# Side-chain replacements in a nanobody against SSU72

The starting design is a 124-residue nanobody (VHH), modelled against the RNA polymerase II subunit A C-terminal domain phosphatase SSU72 from Evosea. All structures and effects on binding are computed from a predicted interface, not measured. Numbering runs sequentially along each chain.

Target sequence: MSTQSPTSTNNNISNIANQCNKRIAMVCASNQNRSLEAHHLFVKNGFKNIRSFGTSAHCKLPGPSIHQPNIFSFGTPYQEIYTSLKNQDQELYIRNGLLNMLERNISVKLAPEKWQEEQQSKFEIVYTFDQRVYDAVIEDLLQRDVSSSLLQPVHIINLQVKDTHEEAVGGAQHALEITSIIEKTLNWEEKLDQILEDFYKQTSRQFLHTLMFY

Starting nanobody: QVQLQESGGGLVQAGGSLRLSCAASGRTFILNVVGWFRQAPGKEREFVAAVILDDGTTYYADSVKGRFTISRDNAKNTVFLQMNSLKPEDTAVYYCAGFSSEWDVDANSELAYWGKGTQVTVSS

Predicted structure:
């Protein structure tokens, strides 16, 4: 039974990341918070082949009232979103952390990308951070044309994460730890359900898992 | 899966009161916000009220402030809407909606868990 402290995993993760060739996607609703925190964390630790996406019709960020979000199209550069919110009410969006989040996003990639529009890339692991997003990814994969494919396996792993900065950081860290365990495990696909169940017992991180094929 | 069930609708005279209930079942731990929306015939669905389940913070549409009160009973996974001083323009189907993110609270959310709705009719 592993009781490994969080501080001891950082050194091992850099070595694991350097050797990992898996293509990994991080997916949330708007490709702003949870998926970008995970994307940033993995790249920062040396993982290659990391992408991130959102599944919603539009990107939604907090606005002046809970029922009046700021809405942007996927593909709108994070810099443009940043400028729009700063011009709207700089003090508000500094106070609620959105401008800091968008500065992080700018450092990761140009713009939020929509999962359903990426038809060419294939992944071995897809992390989602909300059950509705997990369902949307599965539904999209089920609708894809597989007539010429090799039926490549893809594991969809949902880690239920509340959409706040603090929870996004924790969720990203848990995805990183699960990936580290996967990379150290021979025949990991056969053991994945046990890996996730053991991780849940140690962390209380609620999860879902489905094996899909391209 | 999360399922939401509204109850408490009906016919009431102007000036009267009704209390709506929204009972949640299934994987309710994923919900962070519960809100009420309404749709009158021929109109778009509009926001009425919401409550943050963790801390009890509430929000109201301007048209209902002072007349409606949203409250929660987390132990029973139930949210209530007390509607006082009802007016004919409050006539609508009232929907309960659950959200896993405060970022998605709106009348057209594709990520919300929607109830089936309950009719409220306010006669003059």
């Amino acid at each position: 039974m592993s009781t490994q402290s969080p501080t001891s995993t950082n050194n091992n993760i850099s070595n694991i990341a350097n050797q990992c060739n898996k293509r990994i996607a991080m997916v949330c609703a708007s490709n702003q918070n949870r998926s970008l925190e995970a994307h940033h964390l993995f790249v920062k630790n040396g993982f290659k082949n990391i992408r991130s996406f959102g599944t919603s019709a539009h990107c939604k960020l907090p606005g002046p009232s809970i029922h009046q979000p700021n809405i942007f199209s996927f593909g709108t550069p994070y810099q443009e979103i940043y400028t729009s919110l700063k011009n709207q009410d700089q003090e508000l969006y500094i106070r609620n952390g959105l401008l800091n989040m968008l500065e992080r996003n700018i450092s990761v990639k140009l713009a939020p990308e929509k999962w359903q529009e990426e038809q060419q890339s294939k992944f071995e692991i897809v992390y989602t951070f909300d059950q509705r997003v997990y369902d949307a990814v599965i539904e999209d994969l089920l609708q894809r044309d597989v007539s010429s494919s090799l039926l490549q396996p893809v594991h969809i792993i949902n880690l239920q994460v509340k959409d706040t900065h603090e929870e996004a950081v924790g969720g990203a860290q848990h995805a990183l730890e699960i990936t580290s365990i996967i990379e150290k495990t021979l025949n990991w696909e056969e053991k994945l359900d046990q890996i996730l169940e053991d991780f849940y017992k140690q962390t209380s991180r609620q999860f879902l898992h489905t094996l899909m094929f391209y | 899966q999360v399922q939401l069930q509204e109850s408490g609708g009906g016919l009431v005279q102007a000036g009267g009161s009704l209390r709506l209930s929204c009972a949640a079942s299934g994987r309710t731990f994923i919900l962070n916000v519960v809100g009420w929306f309404r749709q009158a015939p021929g109109k778009e669905r509009e926001f009425v009220a919401a409550v943050i389940l963790d801390d009890g913070t509430t929000y109201y549409a301007d048209s209902v402030k002072g007349r409606f009160t949203i409250s929660r009973d987390n132990a029973k996974n139930t949210v209530f809407l007390q509607m006082n001083s009802l007016k004919p323009e409050d006539t609508a189907v009232y929907y309960c909606a659950g959200f896993s993110s405060e970022w998605d609270v709106d009348a057209n959310s594709e990520l919300a868990y929607w109830g089936k709705g309950t009719q409220v009719t306010v006669s003059s």

The binder's CDR3 loop supplies most of the contacts. Its W103 nestles among target N33, L61, P62, L98, M101 and D163, its D106 pairs with target K60, and its backbone from E110 to A112 hydrogen-bonds to target R132. CDR1 lies against target Q131, Q160 and Q206, while D54 of CDR2 forms a salt bridge with target K162.

Each round makes replacements in the binder and compares the result with the parent sequence, the best design up to that point.

## Round 1: D54->W and A112->L

Evaluated together, D54->W and A112->L are predicted to hurt binding severely. In the parent sequence, D54 pairs with target K162 and the A112 backbone bonds to target R132. Tryptophan cannot form that salt bridge, and both replacements add bulk, but the variant has no reliable pose to show which matters.

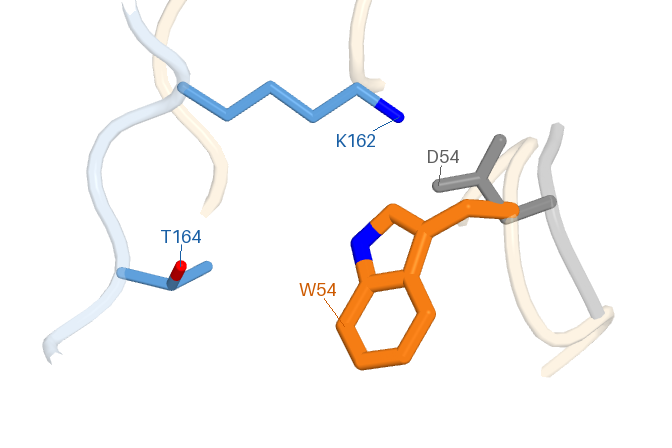
D54->W beside target K162 and T164, with the old side chain gray, the new one orange and target residues blue. Throughout, dashed lines are the polar contacts of just the one model drawn; the text goes by what most predictions agree on, which may be fewer bonds.

## Round 2: E102->D and L111->K

With E102->D and L111->K, the design falls far below the parent sequence in predicted binding. Binder E102 originally rests on target I66, and L111 on target R132. A lysine near that arginine could be repelled, although the model cannot place this variant with confidence and the two replacements are not separated.

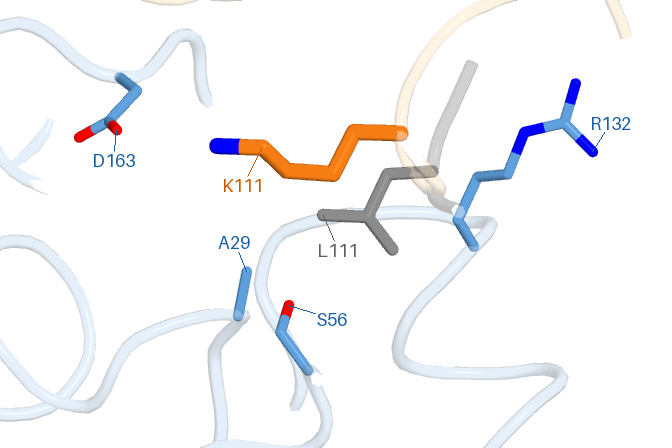
L111->K near target A29, S56, R132 and D163.

## Round 3: Y59->S and L111->D

With Y59->S and L111->D introduced, predicted affinity rises. Binder position 59 trades packing on target I66 for a hydrogen bond to target H67. D111 keeps leucine's packing and backbone bond with target R132 and adds a hydrogen bond to target S56. Elsewhere, binder D104 gains a salt bridge with target K60, and I52 meets target I66 as E102 leaves it.

An acid plausibly suits the neighbourhood of R132, though neither replacement can be credited alone. Both enter the parent sequence.

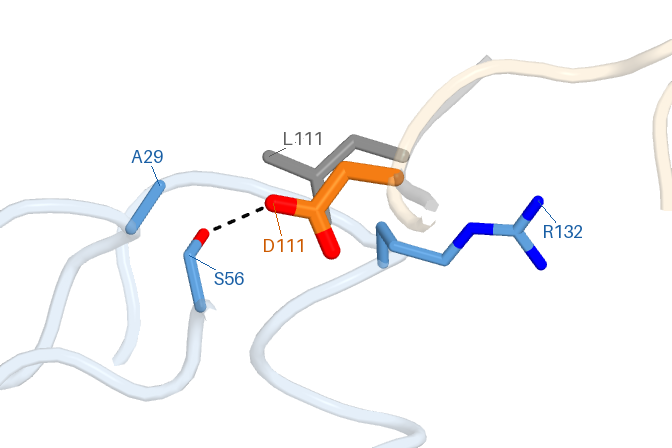
L111->D near target A29, S56 and R132.

## Round 4: R27->L

Binding after R27->L is predicted to be greatly reduced. Binder R27 hydrogen-bonds to target Q131 and packs against Q131 and L208, whereas leucine makes no lasting contact. This edge of the site seems to need arginine's reach and polar tip.

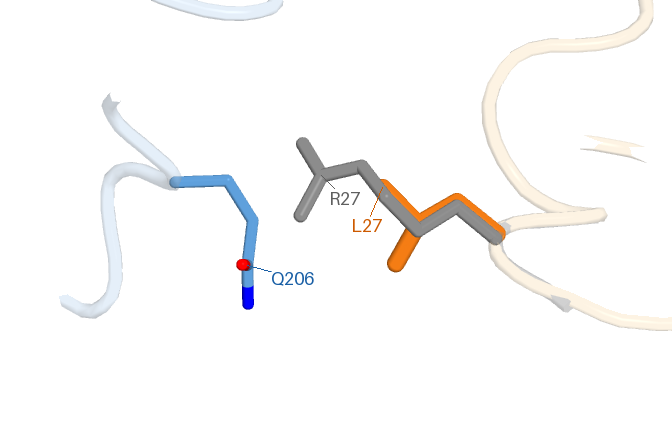
R27->L near target Q206, with the old binder superimposed on the new pose.

## Round 5: V105->S and S109->D

Predicted affinity for V105->S with S109->D is badly compromised. Binder V105 lies against target I66 and H67. Serine stays on I66 and bonds to its backbone, but loses H67. D109 turns a glancing contact with target K60 into a salt bridge. These polar gains may not repay the lost hydrophobic surface, and binder W103 also parts from target N33.

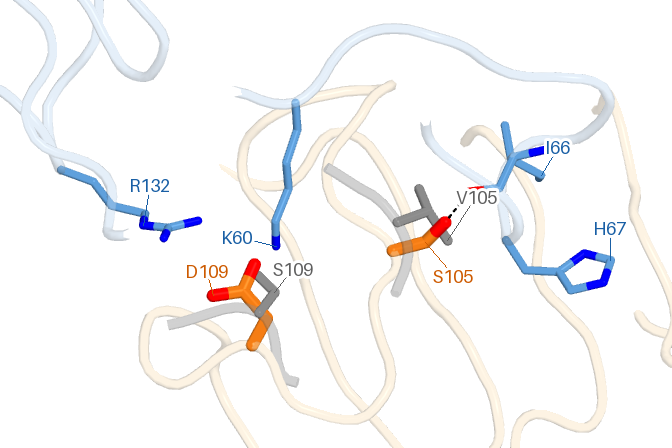
V105->S and S109->D among target K60, I66, H67 and R132.

## Round 6: D54->S and E102->P

The net prediction for D54->S with E102->P is much poorer binding. Serine gives up the salt bridge to target K162, while proline, like the glutamate before it, only grazes target I66. Binder W103 loses target N33 and M101. Either the missing charge or a backbone constrained by proline next to W103 could be responsible.

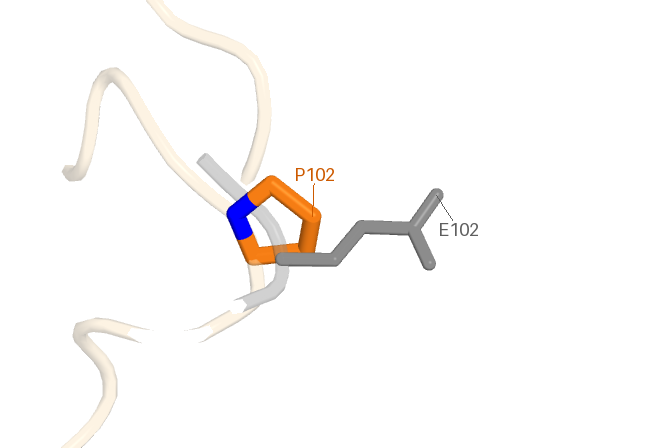
E102->P, with no target residue near enough to be drawn.

## Round 7: D106->I

Evaluated alone, D106->I is predicted to weaken binding sharply. Binder D106 forms a salt bridge with target K60, but isoleucine merely brushes target H67 and P69. The likely cost is a lost charge pair with no substantial packing in return.

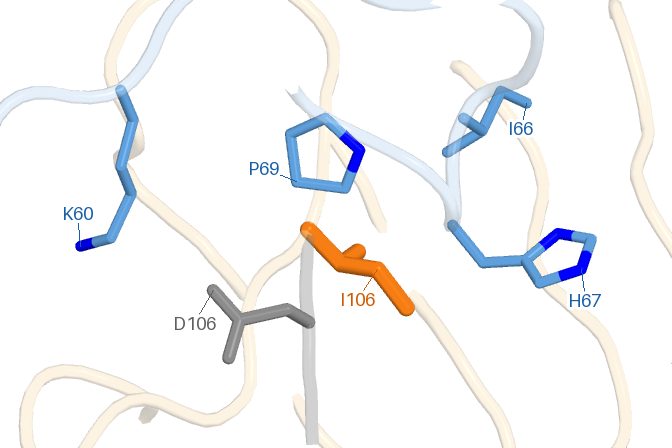
D106->I near target K60, I66, H67 and P69.

## Round 8: E110->N

The E110->N variant outperforms the parent sequence in predicted binding. Binder E110 packs against target A57 and bonds to its backbone. Asparagine drops these contacts, and the main chain at 110 regains a hydrogen bond to target R132 that disappeared in round 3.

Binder S59 loses its bond to target H67, and W103 its contact with target L61, so the gain does not come from more contacts. A shorter, neutral side chain may let the loop settle against R132. N110 joins the parent sequence.

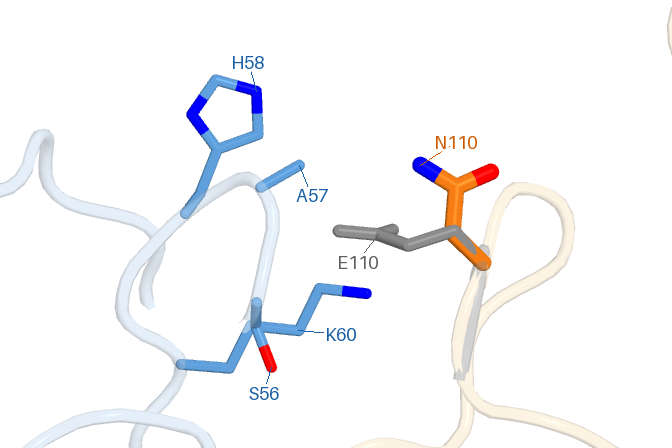
E110->N near target S56, A57, H58 and K60.

## Round 9: S101->N and A112->E

With S101->N and A112->E in place, predicted affinity falls steeply. Binder S101 packs on and hydrogen-bonds to target D163, whereas asparagine bonds to target R34 instead. E112 keeps the backbone bond to target R132 but adds no salt bridge. Losing the D163 bond is a plausible cause, though the glutamate may contribute.

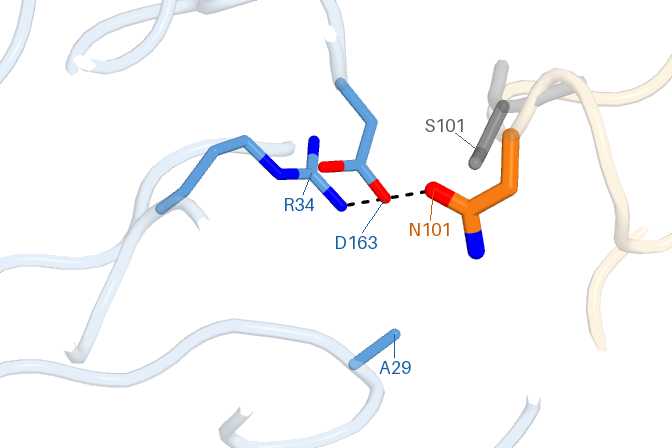
S101->N near target A29, R34 and D163.

## Round 10: S109->K

Modelled binding after S109->K is much reduced. Binder S109 scarcely reaches target K60, and lysine only skims K60 and S56. Farther away, binder R27 and I30 lose their packing on target Q131. The local contacts explain little. Since aspartate also appears in a poorer design in round 5, charge repulsion may not be the whole story.

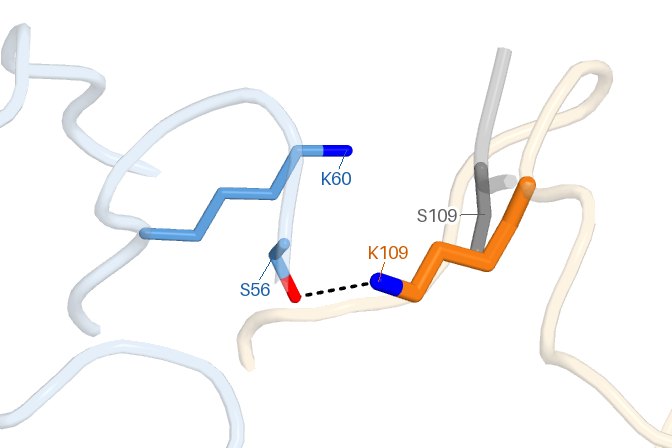
S109->K near target S56 and K60.

## Round 11: D104->E

For D104->E, predicted affinity is heavily compromised. Binder D104 forms a salt bridge with target K60, while glutamate makes only faint contact with target A29, R34, S56 and K60. Binder W103 also loses target L98. The charge is unchanged, so one extra methylene apparently spoils the geometry of the pair.

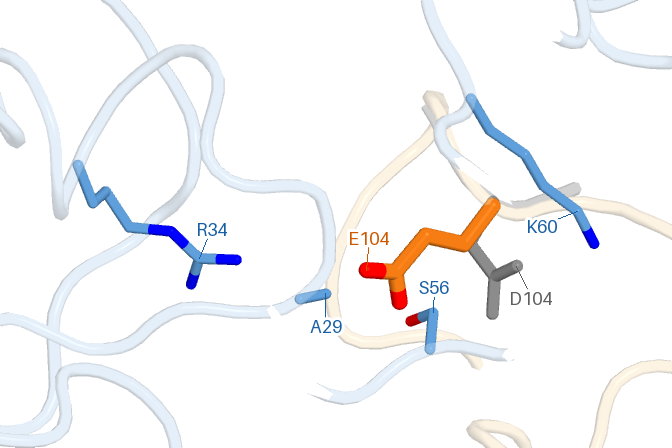
D104->E among target A29, R34, S56 and K60.

## Round 12: S100->V

The overall prediction for S100->V is far poorer binding. The serine hydrogen-bonds to target D130. Valine has no hydroxyl and sits loosely by target R34, D130, V161 and D163. Such a charged setting probably offers a hydrophobic side chain little to offset the lost bond.

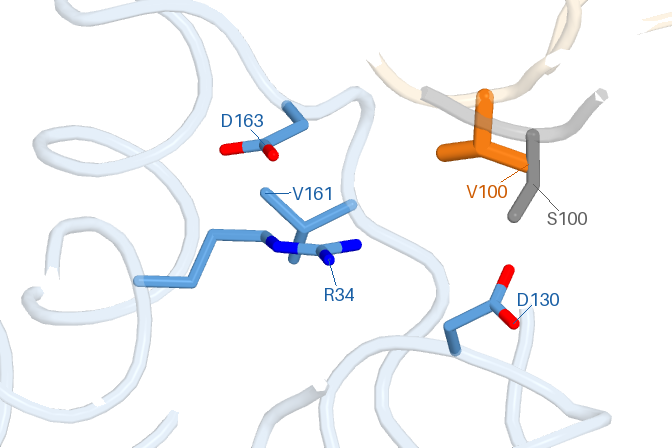
S100->V among target R34, D130, V161 and D163.

## Round 13: W103->H

When W103->H is evaluated, it is predicted to hurt binding, though less than the other setbacks so far. The tryptophan spans target N33, P62, L98, M101, D163 and H165. Histidine keeps P62 and D163, picks up K60 and L61, and hydrogen-bonds to D163 and the K60 backbone. The smaller ring no longer reaches L98 or M101, and its polar bonds seem to compensate only in part.

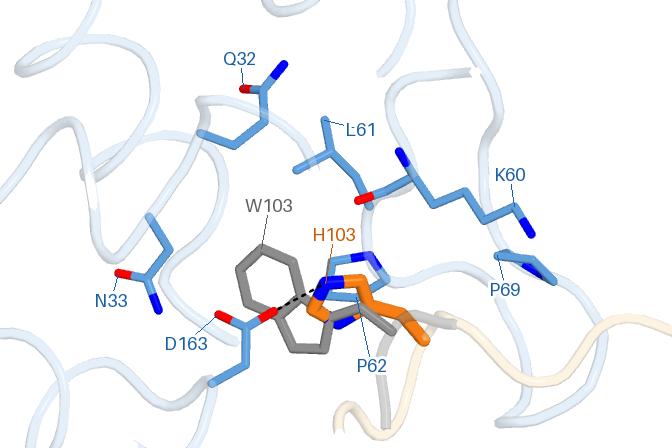
W103->H among target Q32, N33, K60, L61, P62, P69 and D163.

## Round 14: S101->R

The S101->R variant greatly underperforms the parent sequence in predicted binding. Arginine still packs on target D163, but exchanges serine's hydrogen bond there for one to target S30. It also brings positive charge close to target R34 and K60. Like asparagine in round 9, it loses the D163 bond, suggesting that a small hydroxyl fits best.

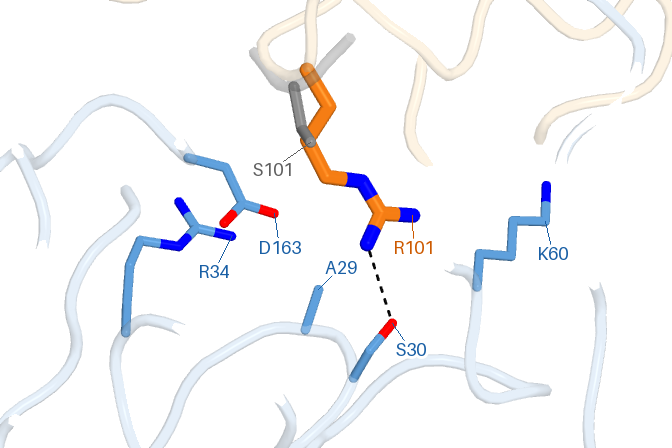
S101->R among target A29, S30, R34, K60 and D163.

## Round 15: S59->L and A112->G

Once S59->L and A112->G are introduced, predicted affinity drops markedly. In the parent sequence, S59 lightly touches target I66 and H67, and the A112 backbone bonds to target R132. Glycine might loosen that backbone, but no dependable pose emerges, so the cause remains open.

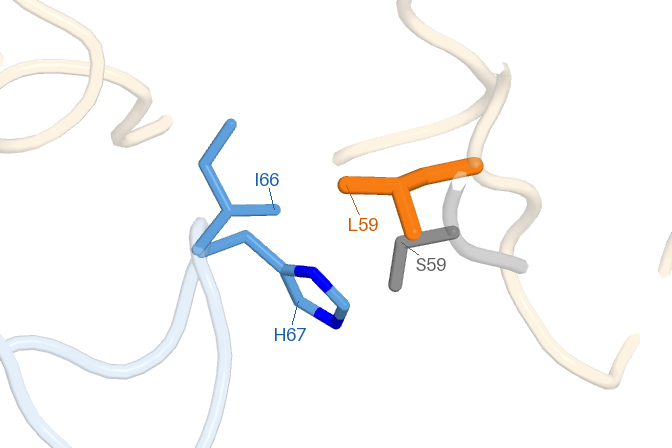
S59->L near target I66 and H67.

## Round 16: S59->T and S109->L

Binding after S59->T with S109->L is expected to be greatly reduced. The binder's serines make only marginal contacts, S59 with target I66 and H67, and S109 with target K60. The variant's pose is too uncertain to explain the result. Every design that changes S109 fares poorly, hinting that it helps shape the loop.

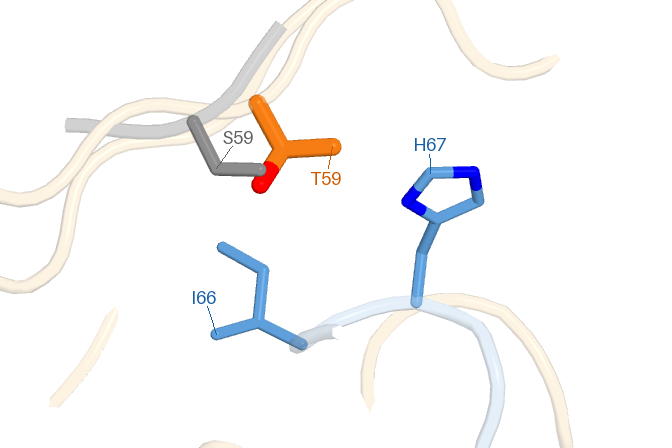
S59->T near target I66 and H67.

## Round 17: D111->N and Y113->R

With D111->N and Y113->R, computed affinity is seriously compromised. N111 preserves the bond to target S56 and the backbone bond to target R132, but removes a negative charge. R113 packs on R132 as tyrosine does, now setting like charges together. Both changes make the binder more positive beside this arginine, which may explain their joint effect.

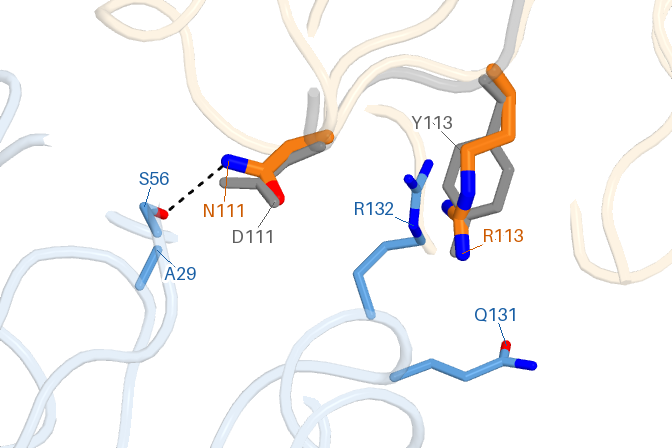
D111->N and Y113->R near target A29, S56, Q131 and R132.

## Round 18: D104->Y and A112->Q

Taken together, D104->Y and A112->Q give much poorer predicted binding. Tyrosine exchanges the salt bridge with target K60 for a bond to its backbone and packing on target K60, L61, I66 and P69. The pose shifts, Q112 loses the backbone bond to target R132, and binder S101 leaves target D163. As in round 11, the D104 salt bridge is gone, although Q112 may share responsibility.

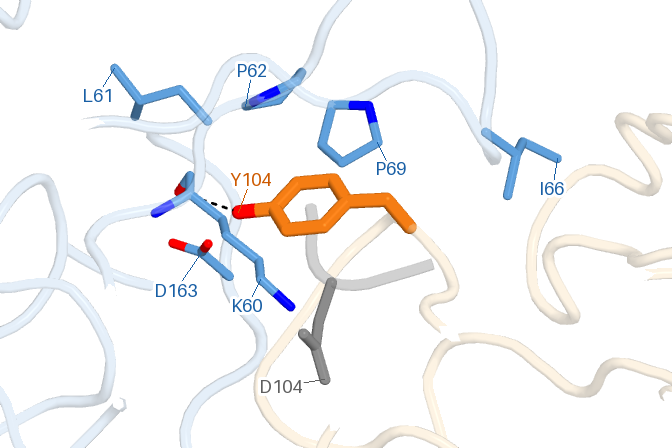
D104->Y among target K60, L61, P62, I66, P69 and D163.

## The resulting design

The best design is the parent sequence from round 8, carrying Y59->S, E110->N and L111->D. Its interface is modelled with confidence, and its predicted binding is far better than that of the starting design.

Final nanobody: QVQLQESGGGLVQAGGSLRLSCAASGRTFILNVVGWFRQAPGKEREFVAAVILDDGTTSYADSVKGRFTISRDNAKNTVFLQMNSLKPEDTAVYYCAGFSSEWDVDANSNDAYWGKGTQVTVSS

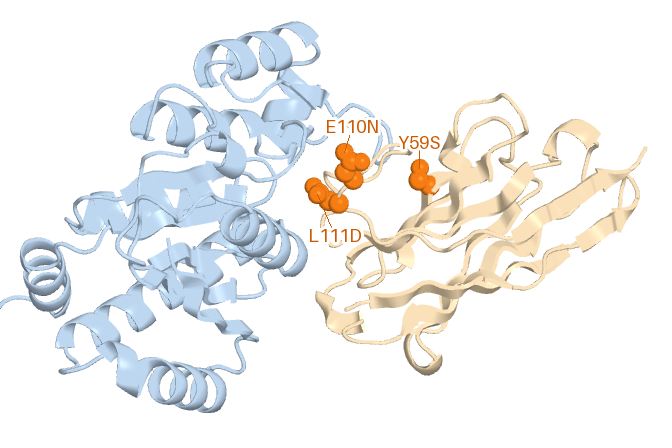
The whole final complex, with the target pale blue, the binder pale orange and side chains that differ from the start as orange spheres.

## What this target wants from a binder

The predictions favor a CDR3 that combines a large aromatic side chain with short polar ones. Binder W103 covers the patch formed by target P62, L98 and M101. Aspartates at binder 104 and 106 pair with target K60, and serines at 100 and 101 bond to target D130 and D163. Target R132 is held by the backbone of binder 110 to 112, with asparagine favored over glutamate at 110. Outside CDR3, binder R27 supplies a long polar side chain for target Q131.

Support is less direct for binder residues changed only in pairs. These include D54 opposite target K162, the hydrophobic V105 against target I66 and H67, the small S59 nearby, and D111, A112 and Y113 beside target R132.

The predictions disfavor added positive charge near target R34, K60 or R132, hydrophobic replacements for polar contact residues, a smaller ring at binder 103, and larger side chains at 101, 104 or 109. At this site, even a replacement that preserves charge can fail to preserve fit.